Student: The target is small ribosomal subunit protein bS20 from Nitrospirota: MVTKRTTVKKRSRSVLKRIRQNEKRRLRNQAWRTRIKTVVKKVEELIVKNDKESVKTALNEAIKVINRAASKGIIHKNAASRKISKLMRKLATVN

The starting nanobody, numbered sequentially, is: QVQLVESGGGPVEAGGSLRLSCAASGRGVSIYNAAWFRQAPGKEREFLSVLVGGGGRPSIADSVKGRFTMSRDPAKITVYLQMNGLKPEDTAVYYCAAQVKRRVGGSVVAVTPFDWGQGTQVTVSS

Predicted structure:
């Protein structure tokens, strides 16, 4: 359905470009944060199962994802360090 | 083929100090993320400390905070666990677990899978 709002004040090309760029960045950041939660949850689930070989693989993947998110500015470097520290503390319970 | 070698364990009297080392072997290597754990006979493994490669201060477990500290040498090939005020309850095998950065061909840097050292025995006599 075409709305009557098409007669509303036109925006300049530079404004429309900025809006599109902001939304693209927002979606990318959201996807990265979701990816981090997914890899962290996987490690935690495998730790509960006491599957030490799978934990090792999942932990390495989680650390890669967290560090890449930090390098892209998705999370602060200190937040990445805290997330990694929390996961490494949990390694004590796998045995 | 990067190896982690723990050293510095041994017997010590209560109240004493030890410094454990965990060194990465190989050319062009540095320790990236590292943690210390211990396991006493018949007990579960216990987390002690972690140092993450992005910088920042080590995280130390509450049970040993104030007595144990963790550091890394400036060349980043060795991490240390300084243990002061040792008690018989600290008797355990101490393990280093780490990821290592290794230079592979030109400007390519590989990060090794997280892996464990073989452990070093600490025995604290009363």
């Amino acid at each position: 359905m075409v709305t009557k709002r098409t007669t509303v004040k036109k925006r300049s090309r530079s404004v429309l470009k900025r809006i599109r760029q902001n939304e693209k960045r927002r979606l990318r950041n959201q996807a990265w944060r979701t990816r981090i939660k997914t890899v962290v949850k996987k490690v935690e689930e495998l730790i509960v199962k006491n599957d030490k070989e799978s934990v090792k693989t999942a932990l390495n993947e989680a650390i890669k994802v967290i560090n890449r998110a930090a390098s892209k500015g998705i999370i602060h470097k200190n937040a990445a360090s805290r997330k990694i520290s929390k996961l490494m503390r949990k390694l004590a319970t796998v045995n | 083929q990067v190896q982690l070698v723990e050293s510095g364990g041994g017997p010590v009297e209560a109240g004493g100090s030890l410094r454990l080392s965990c060194a990465a072997s190989g050319r062009g290597v540095s320790i990236y993320n590292a943690a210390w754990f211990r396991q006493a006979p018949g007990k579960e493994r216990e987390f002690l400390s972690v140092l993450v490669g992005g910088g920042g201060r080590p995280s130390i477990a509450d049970s040993v905070k104030g007595r144990f500290t963790m550091s890394r040498d400036p060349a980043k090939i060795t991490v240390y666990l300084q243990m002061n005020g040792l008690k018989p309850e600290d008797t355990a095998v101490y393990y280093c677990a780490a990821q290592v950065k290794r230079r592979v061909g030109g400007s390519v840097v590989a990060v090794t899978p997280f892996d464990w050292g073989q452990g070093t025995q600490v025995t604290v006599s009363s």

Tutor: All structures and binding effects here are computed predictions, with no experimental measurements behind them.

Student: Does Val52Leu leave binding intact?

Tutor: No, it severely impairs predicted binding. In CDR2, Val52 rests against target Ser81 and Ile84. Leucine is also hydrophobic but reaches farther, so it may not fit. No reliable binding pose emerges to check that.

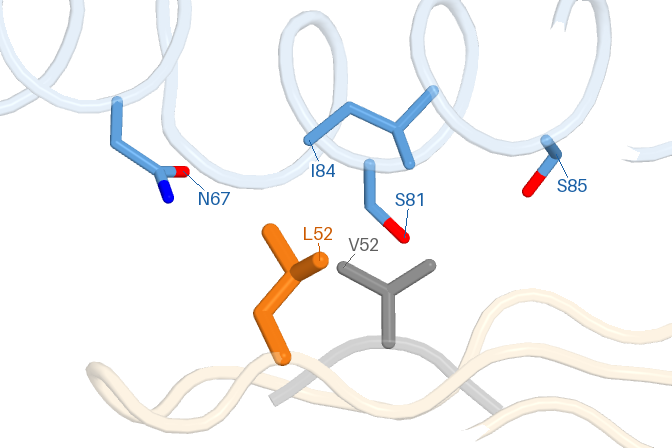
Val52Leu near target Ser81, Ile84 and Ser85, with the old side chain gray, the new one orange and target residues blue. Only one of the repeated predictions is pictured each time, with dashes for its possible hydrogen bonds; only those that persist from model to model count as bonds in the text.

Student: Does Val52Leu+Gly54Ser cost us anything?

Tutor: Yes, much of the predicted binding is lost, again without a dependable pose. Gly54 only grazes target Lys77, and serine there fails to rescue the leucine.

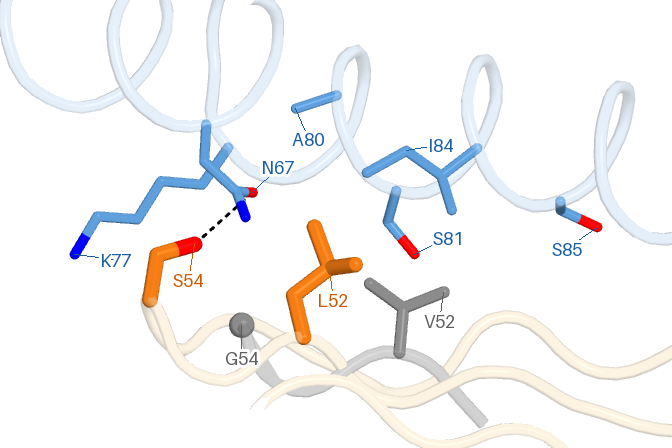
Val52Leu+Gly54Ser near target Lys77, Ser81 and Ile84.

Student: Val50Trp+Phe114Ile would impair recognition. True?

Tutor: True, predicted recognition suffers. At CDR2 position 50, tryptophan keeps target Met88 but trades Ser85 for Ile63, Ser81 and Ile84. In CDR3, Ile114 keeps target Leu59 and Asn60 but exchanges Met88 and Leu91 for Ile63. Binder Tyr32 also loses its hydrogen bond to target Asn67. Neither mutation can be blamed alone.

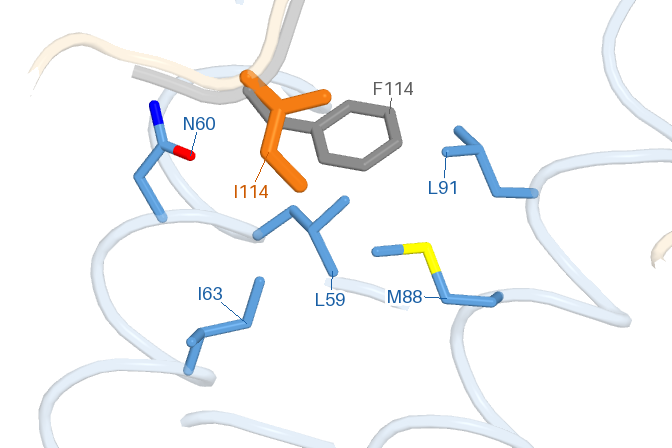
Phe114Ile near target Leu59, Ile63, Met88 and Leu91.

Student: Does the Ser59Tyr variant lose affinity?

Tutor: Yes, predicted affinity falls. Tyrosine preserves this CDR2 serine's hydrogen bond to target Arg89 and adds packing against Ser85 and Arg89. However, framework Phe37 loses target Leu91, so accommodating the ring may disturb packing elsewhere.

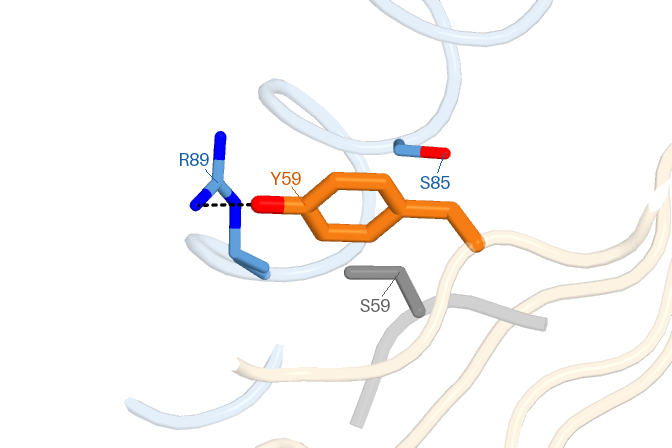
Ser59Tyr beside target Ser85 and Arg89.

Student: Suppose Asp115Ser were present. Would this be a poorer binder?

Tutor: Yes, a poorer one is expected. Asp115 in CDR3 forms a salt bridge with target Lys56, whereas uncharged serine finds no lasting partner. The bond from binder Ser59 to target Arg89 also disappears. The charge pair probably matters.

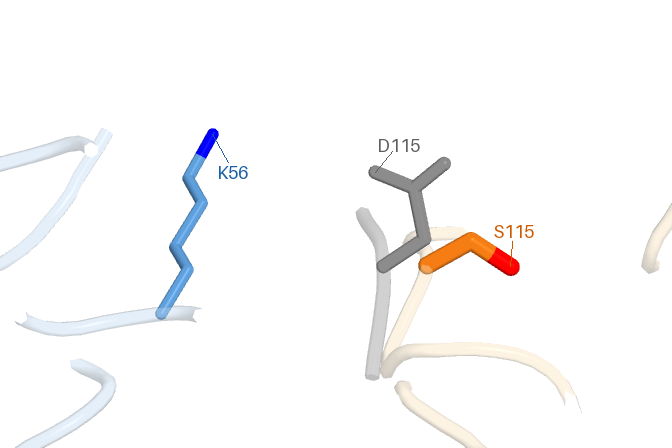
Asp115Ser beside target Lys56.

Student: Does Tyr32Phe+Val52Lys leave binding intact?

Tutor: No, predicted binding is badly impaired, with no trustworthy pose. Phenylalanine removes the hydroxyl from CDR1 Tyr32, which hydrogen-bonds to target Asn67. Lysine puts a long, charged chain where valine meets target Ile84. Either could hurt.

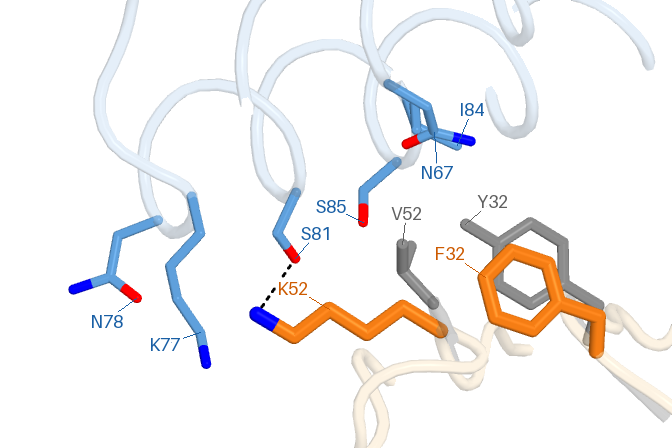
Tyr32Phe+Val52Lys near target Asn67, Ser81 and Ile84.

Student: Does Phe114Ala cost us anything?

Tutor: No, it gains predicted binding and becomes the parent. Phenylalanine lies against target Leu59, Met88 and Leu91, with a backbone hydrogen bond to Asn60. With alanine the pose shifts: Ala114 meets target Lys52, while binder Ala35 and Pro113 take up target Met88 and Leu91. Removing the ring may let the surfaces settle together better.

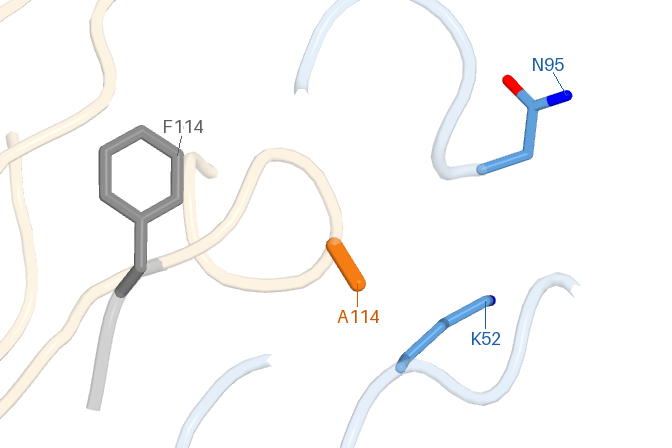
Phe114Ala near target Lys52 and Asn95, with the old binder laid onto the new pose.

Student: Val108Pro would impair recognition. True?

Tutor: Not true; predicted recognition stays steady, and the parent is kept. This CDR3 valine merely brushes target Asn60, and proline makes no persistent contact, so little seems at stake.

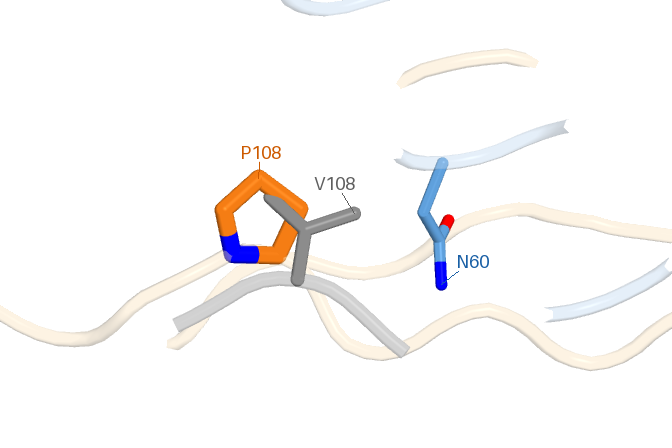
Val108Pro near target Asn60.

Student: Does the Val52His variant lose affinity?

Tutor: Yes, predicted affinity drops sharply. Valine now nestles against target Ser81, Ile84 and Ser85. Histidine gives up that packing for a hydrogen bond to Ser85, and binder Ala35 loses target Met88. The polar bond seems a poor substitute for a close fit.

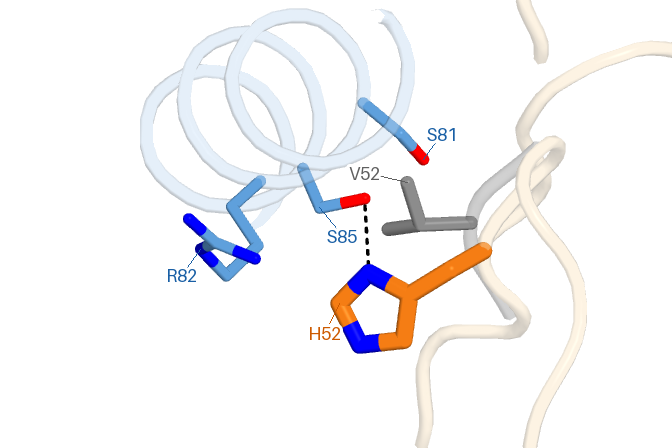
Val52His near target Ser81, Arg82 and Ser85, with the old binder laid onto the new pose.

Student: Suppose Ala35Lys were present. Would this be a poorer binder?

Tutor: Yes, far poorer by prediction, with no convincing pose. Ala35 in CDR1 sits against target Met88, and that hydrophobic contact probably cannot accommodate lysine's length or charge.

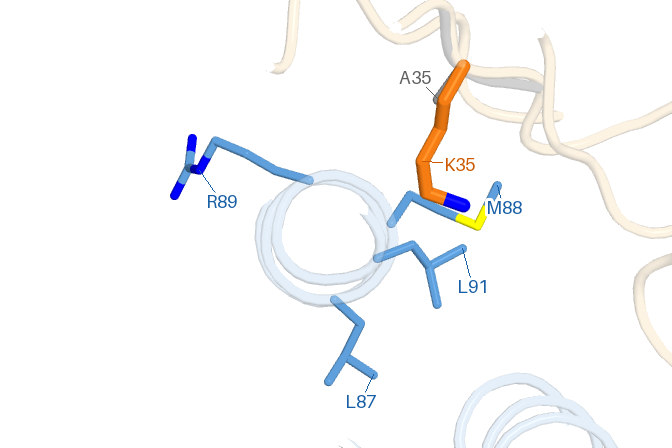
Ala35Lys near target Leu87, Met88 and Leu91, with the variant laid onto the earlier design's pose.

Student: Does Ala110Leu+Pro113Ser leave binding intact?

Tutor: Yes, and predicted binding improves, making this the parent. In CDR3, Ala110 touches target Lys56; leucine instead lies against Asn60 and Ile63, with a backbone hydrogen bond to Asn60. Ser113 gives up proline's contacts with target Leu91 and Val94. Meanwhile, binder Thr112 gains a hydrogen bond to target Asn60, and framework Arg45 one to the backbone of target Ala92. The new contacts may outweigh the losses, but the two mutations share the credit.

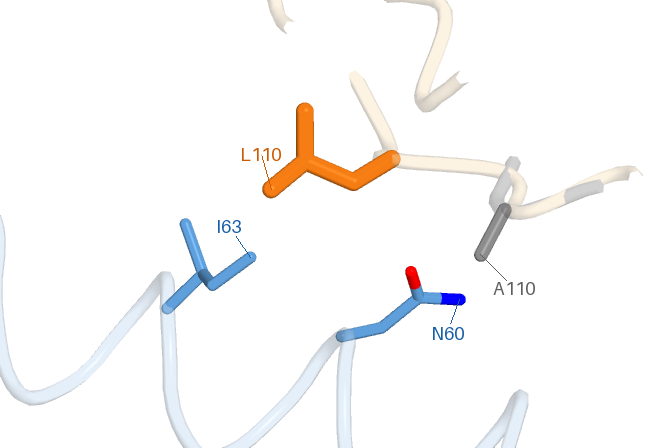
Ala110Leu beside target Asn60 and Ile63, with the old binder laid onto the new pose.

Student: Does Ala114Leu cost us anything?

Tutor: No, predicted binding gains, and this becomes the parent. Leucine keeps alanine's backbone hydrogen bond to target Lys52 and covers Leu91 and Val94, the hydrophobic patch that binder Pro113 vacated. Binder Arg45 also gains a bond to target Asn95. So the benefit of removing phenylalanine probably reflects shape and pose more than a need for a tiny residue.

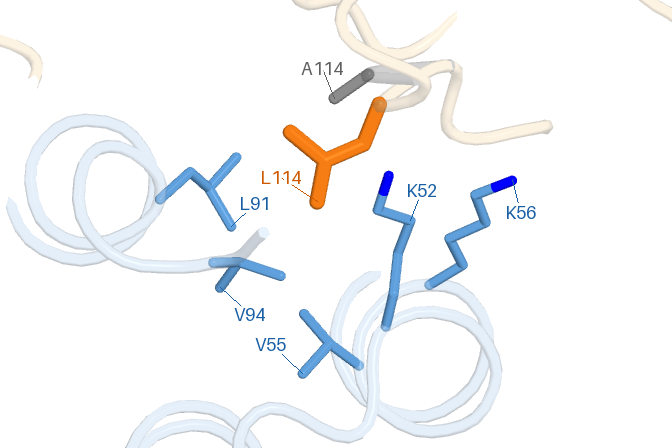
Ala114Leu near target Lys52, Leu91 and Val94.

Student: Ser59Asn would impair recognition. True?

Tutor: Not true; modelled recognition is about the same, so serine stays. It now hardly reaches target Arg89, and asparagine's new hydrogen bond to target Ser85 brings no clear benefit, perhaps because water serves these polar groups equally well.

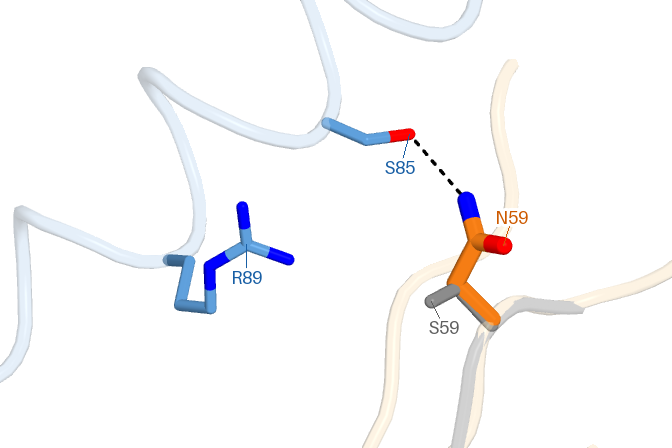
Ser59Asn beside target Ser85 and Arg89.

Student: Does the Val52Tyr variant lose affinity?

Tutor: Yes, predicted affinity is lower. Tyrosine keeps target Ser81 and Ile84 but loses Ser85, and contacts gained elsewhere fail to compensate. It does less damage than leucine or histidine did in earlier parents, so size alone is no explanation. Valine's compact, branched shape may simply fit best.

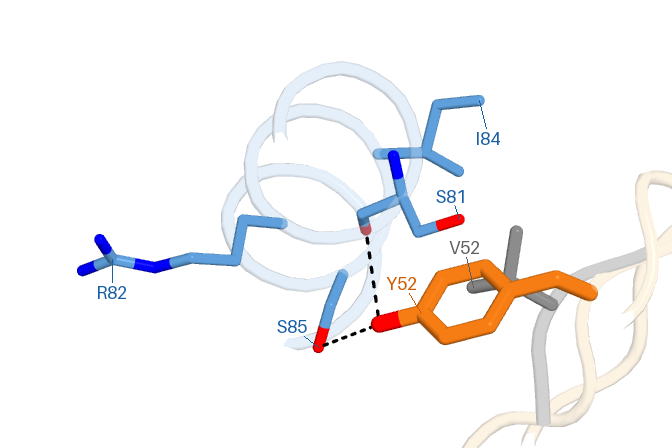
Val52Tyr near target Ser81, Ile84 and Ser85.

Student: Suppose Thr112Asn were present. Would this be a poorer binder?

Tutor: Yes, it is predicted to be much poorer. Threonine leans on target Lys56 and hydrogen-bonds to Asn60. Asparagine stays against Lys56 but bonds to its backbone instead. Binder Leu110 loses its packing against target Asn60, and binder Leu114 loses target Val94, suggesting that threonine positions this stretch of CDR3.

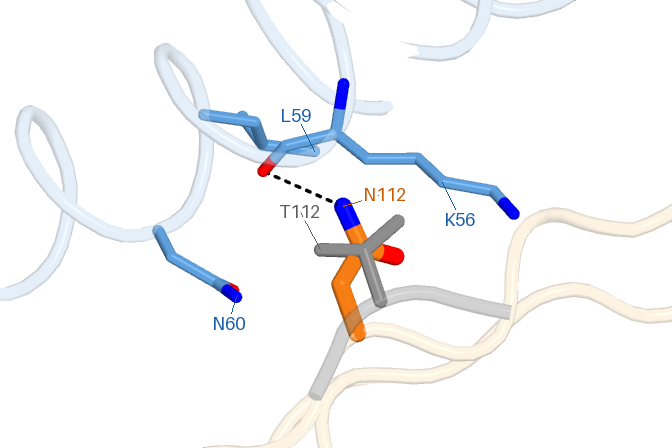
Thr112Asn near target Lys56, Leu59 and Asn60.

Student: Does Asn33Val+Thr112Ser leave binding intact?

Tutor: No, it impairs predicted binding. In CDR1, Val33 packs against target Ile84 and Met88, which asparagine only skims. Ser112 retains threonine's contacts and adds a bond to the backbone of target Lys56. Yet binder Val52 loses target Ser85, and binder Leu114 loses its backbone bond to target Lys52. Local gains may come at the expense of overall fit, though the mutations' effects cannot be separated.

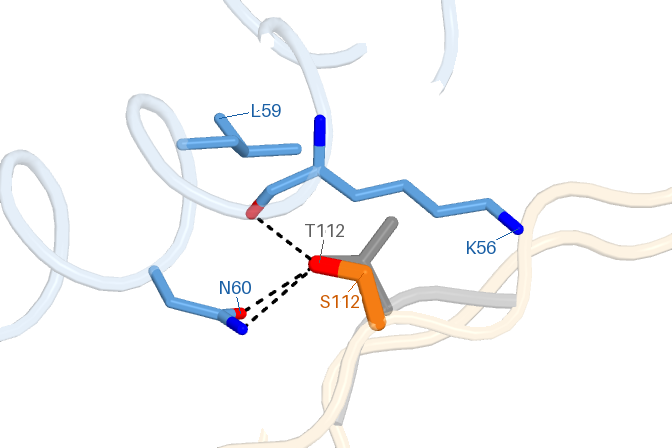
Thr112Ser near target Lys56, Leu59 and Asn60.

Student: Which design comes out best?

Tutor: The one carrying Ala110Leu+Pro113Ser+Phe114Leu relative to the start. Its predicted binding is far better, with a confidently modelled interface. Its sequence is: QVQLVESGGGPVEAGGSLRLSCAASGRGVSIYNAAWFRQAPGKEREFLSVLVGGGGRPSIADSVKGRFTMSRDPAKITVYLQMNGLKPEDTAVYYCAAQVKRRVGGSVVLVTSLDWGQGTQVTVSS

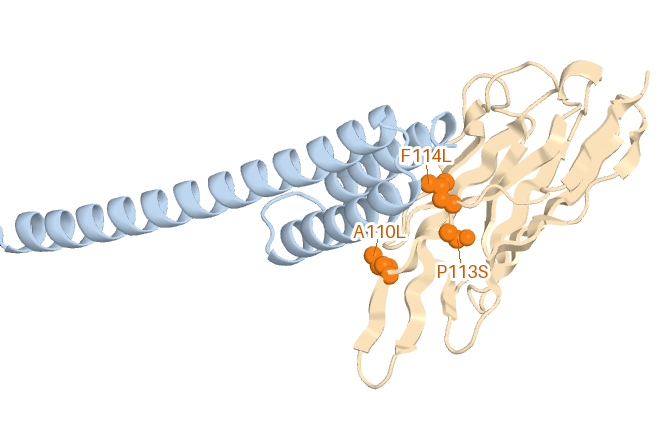
The final complex, with the target pale blue, the binder pale orange and side chains that differ from the start as orange spheres.

Student: What does this target want from a binder?

Tutor: The predictions favor closely fitted hydrophobic side chains along its helices. Binder Val52 fits target Ser81, Ile84 and Ser85, while binder Ala35 and Val50 meet target Met88. Leucine at 110 covers target Ile63, leucine at 114 covers target Leu91 and Val94, and framework Phe37 adds packing against target Leu91 and Ala92.

They also favor well-placed polar partners: the binder's acidic Asp115 for target Lys56, Thr112 for target Asn60 and Tyr32 for target Asn67. Framework Arg45 and Trp116 hold the target's C-terminal end.

They disfavor replacing binder Val52, putting lysine at 35, tyrosine at 59 or asparagine at 112, and removing the charge at 115. An extra contact appears worthwhile only when the surrounding fit survives.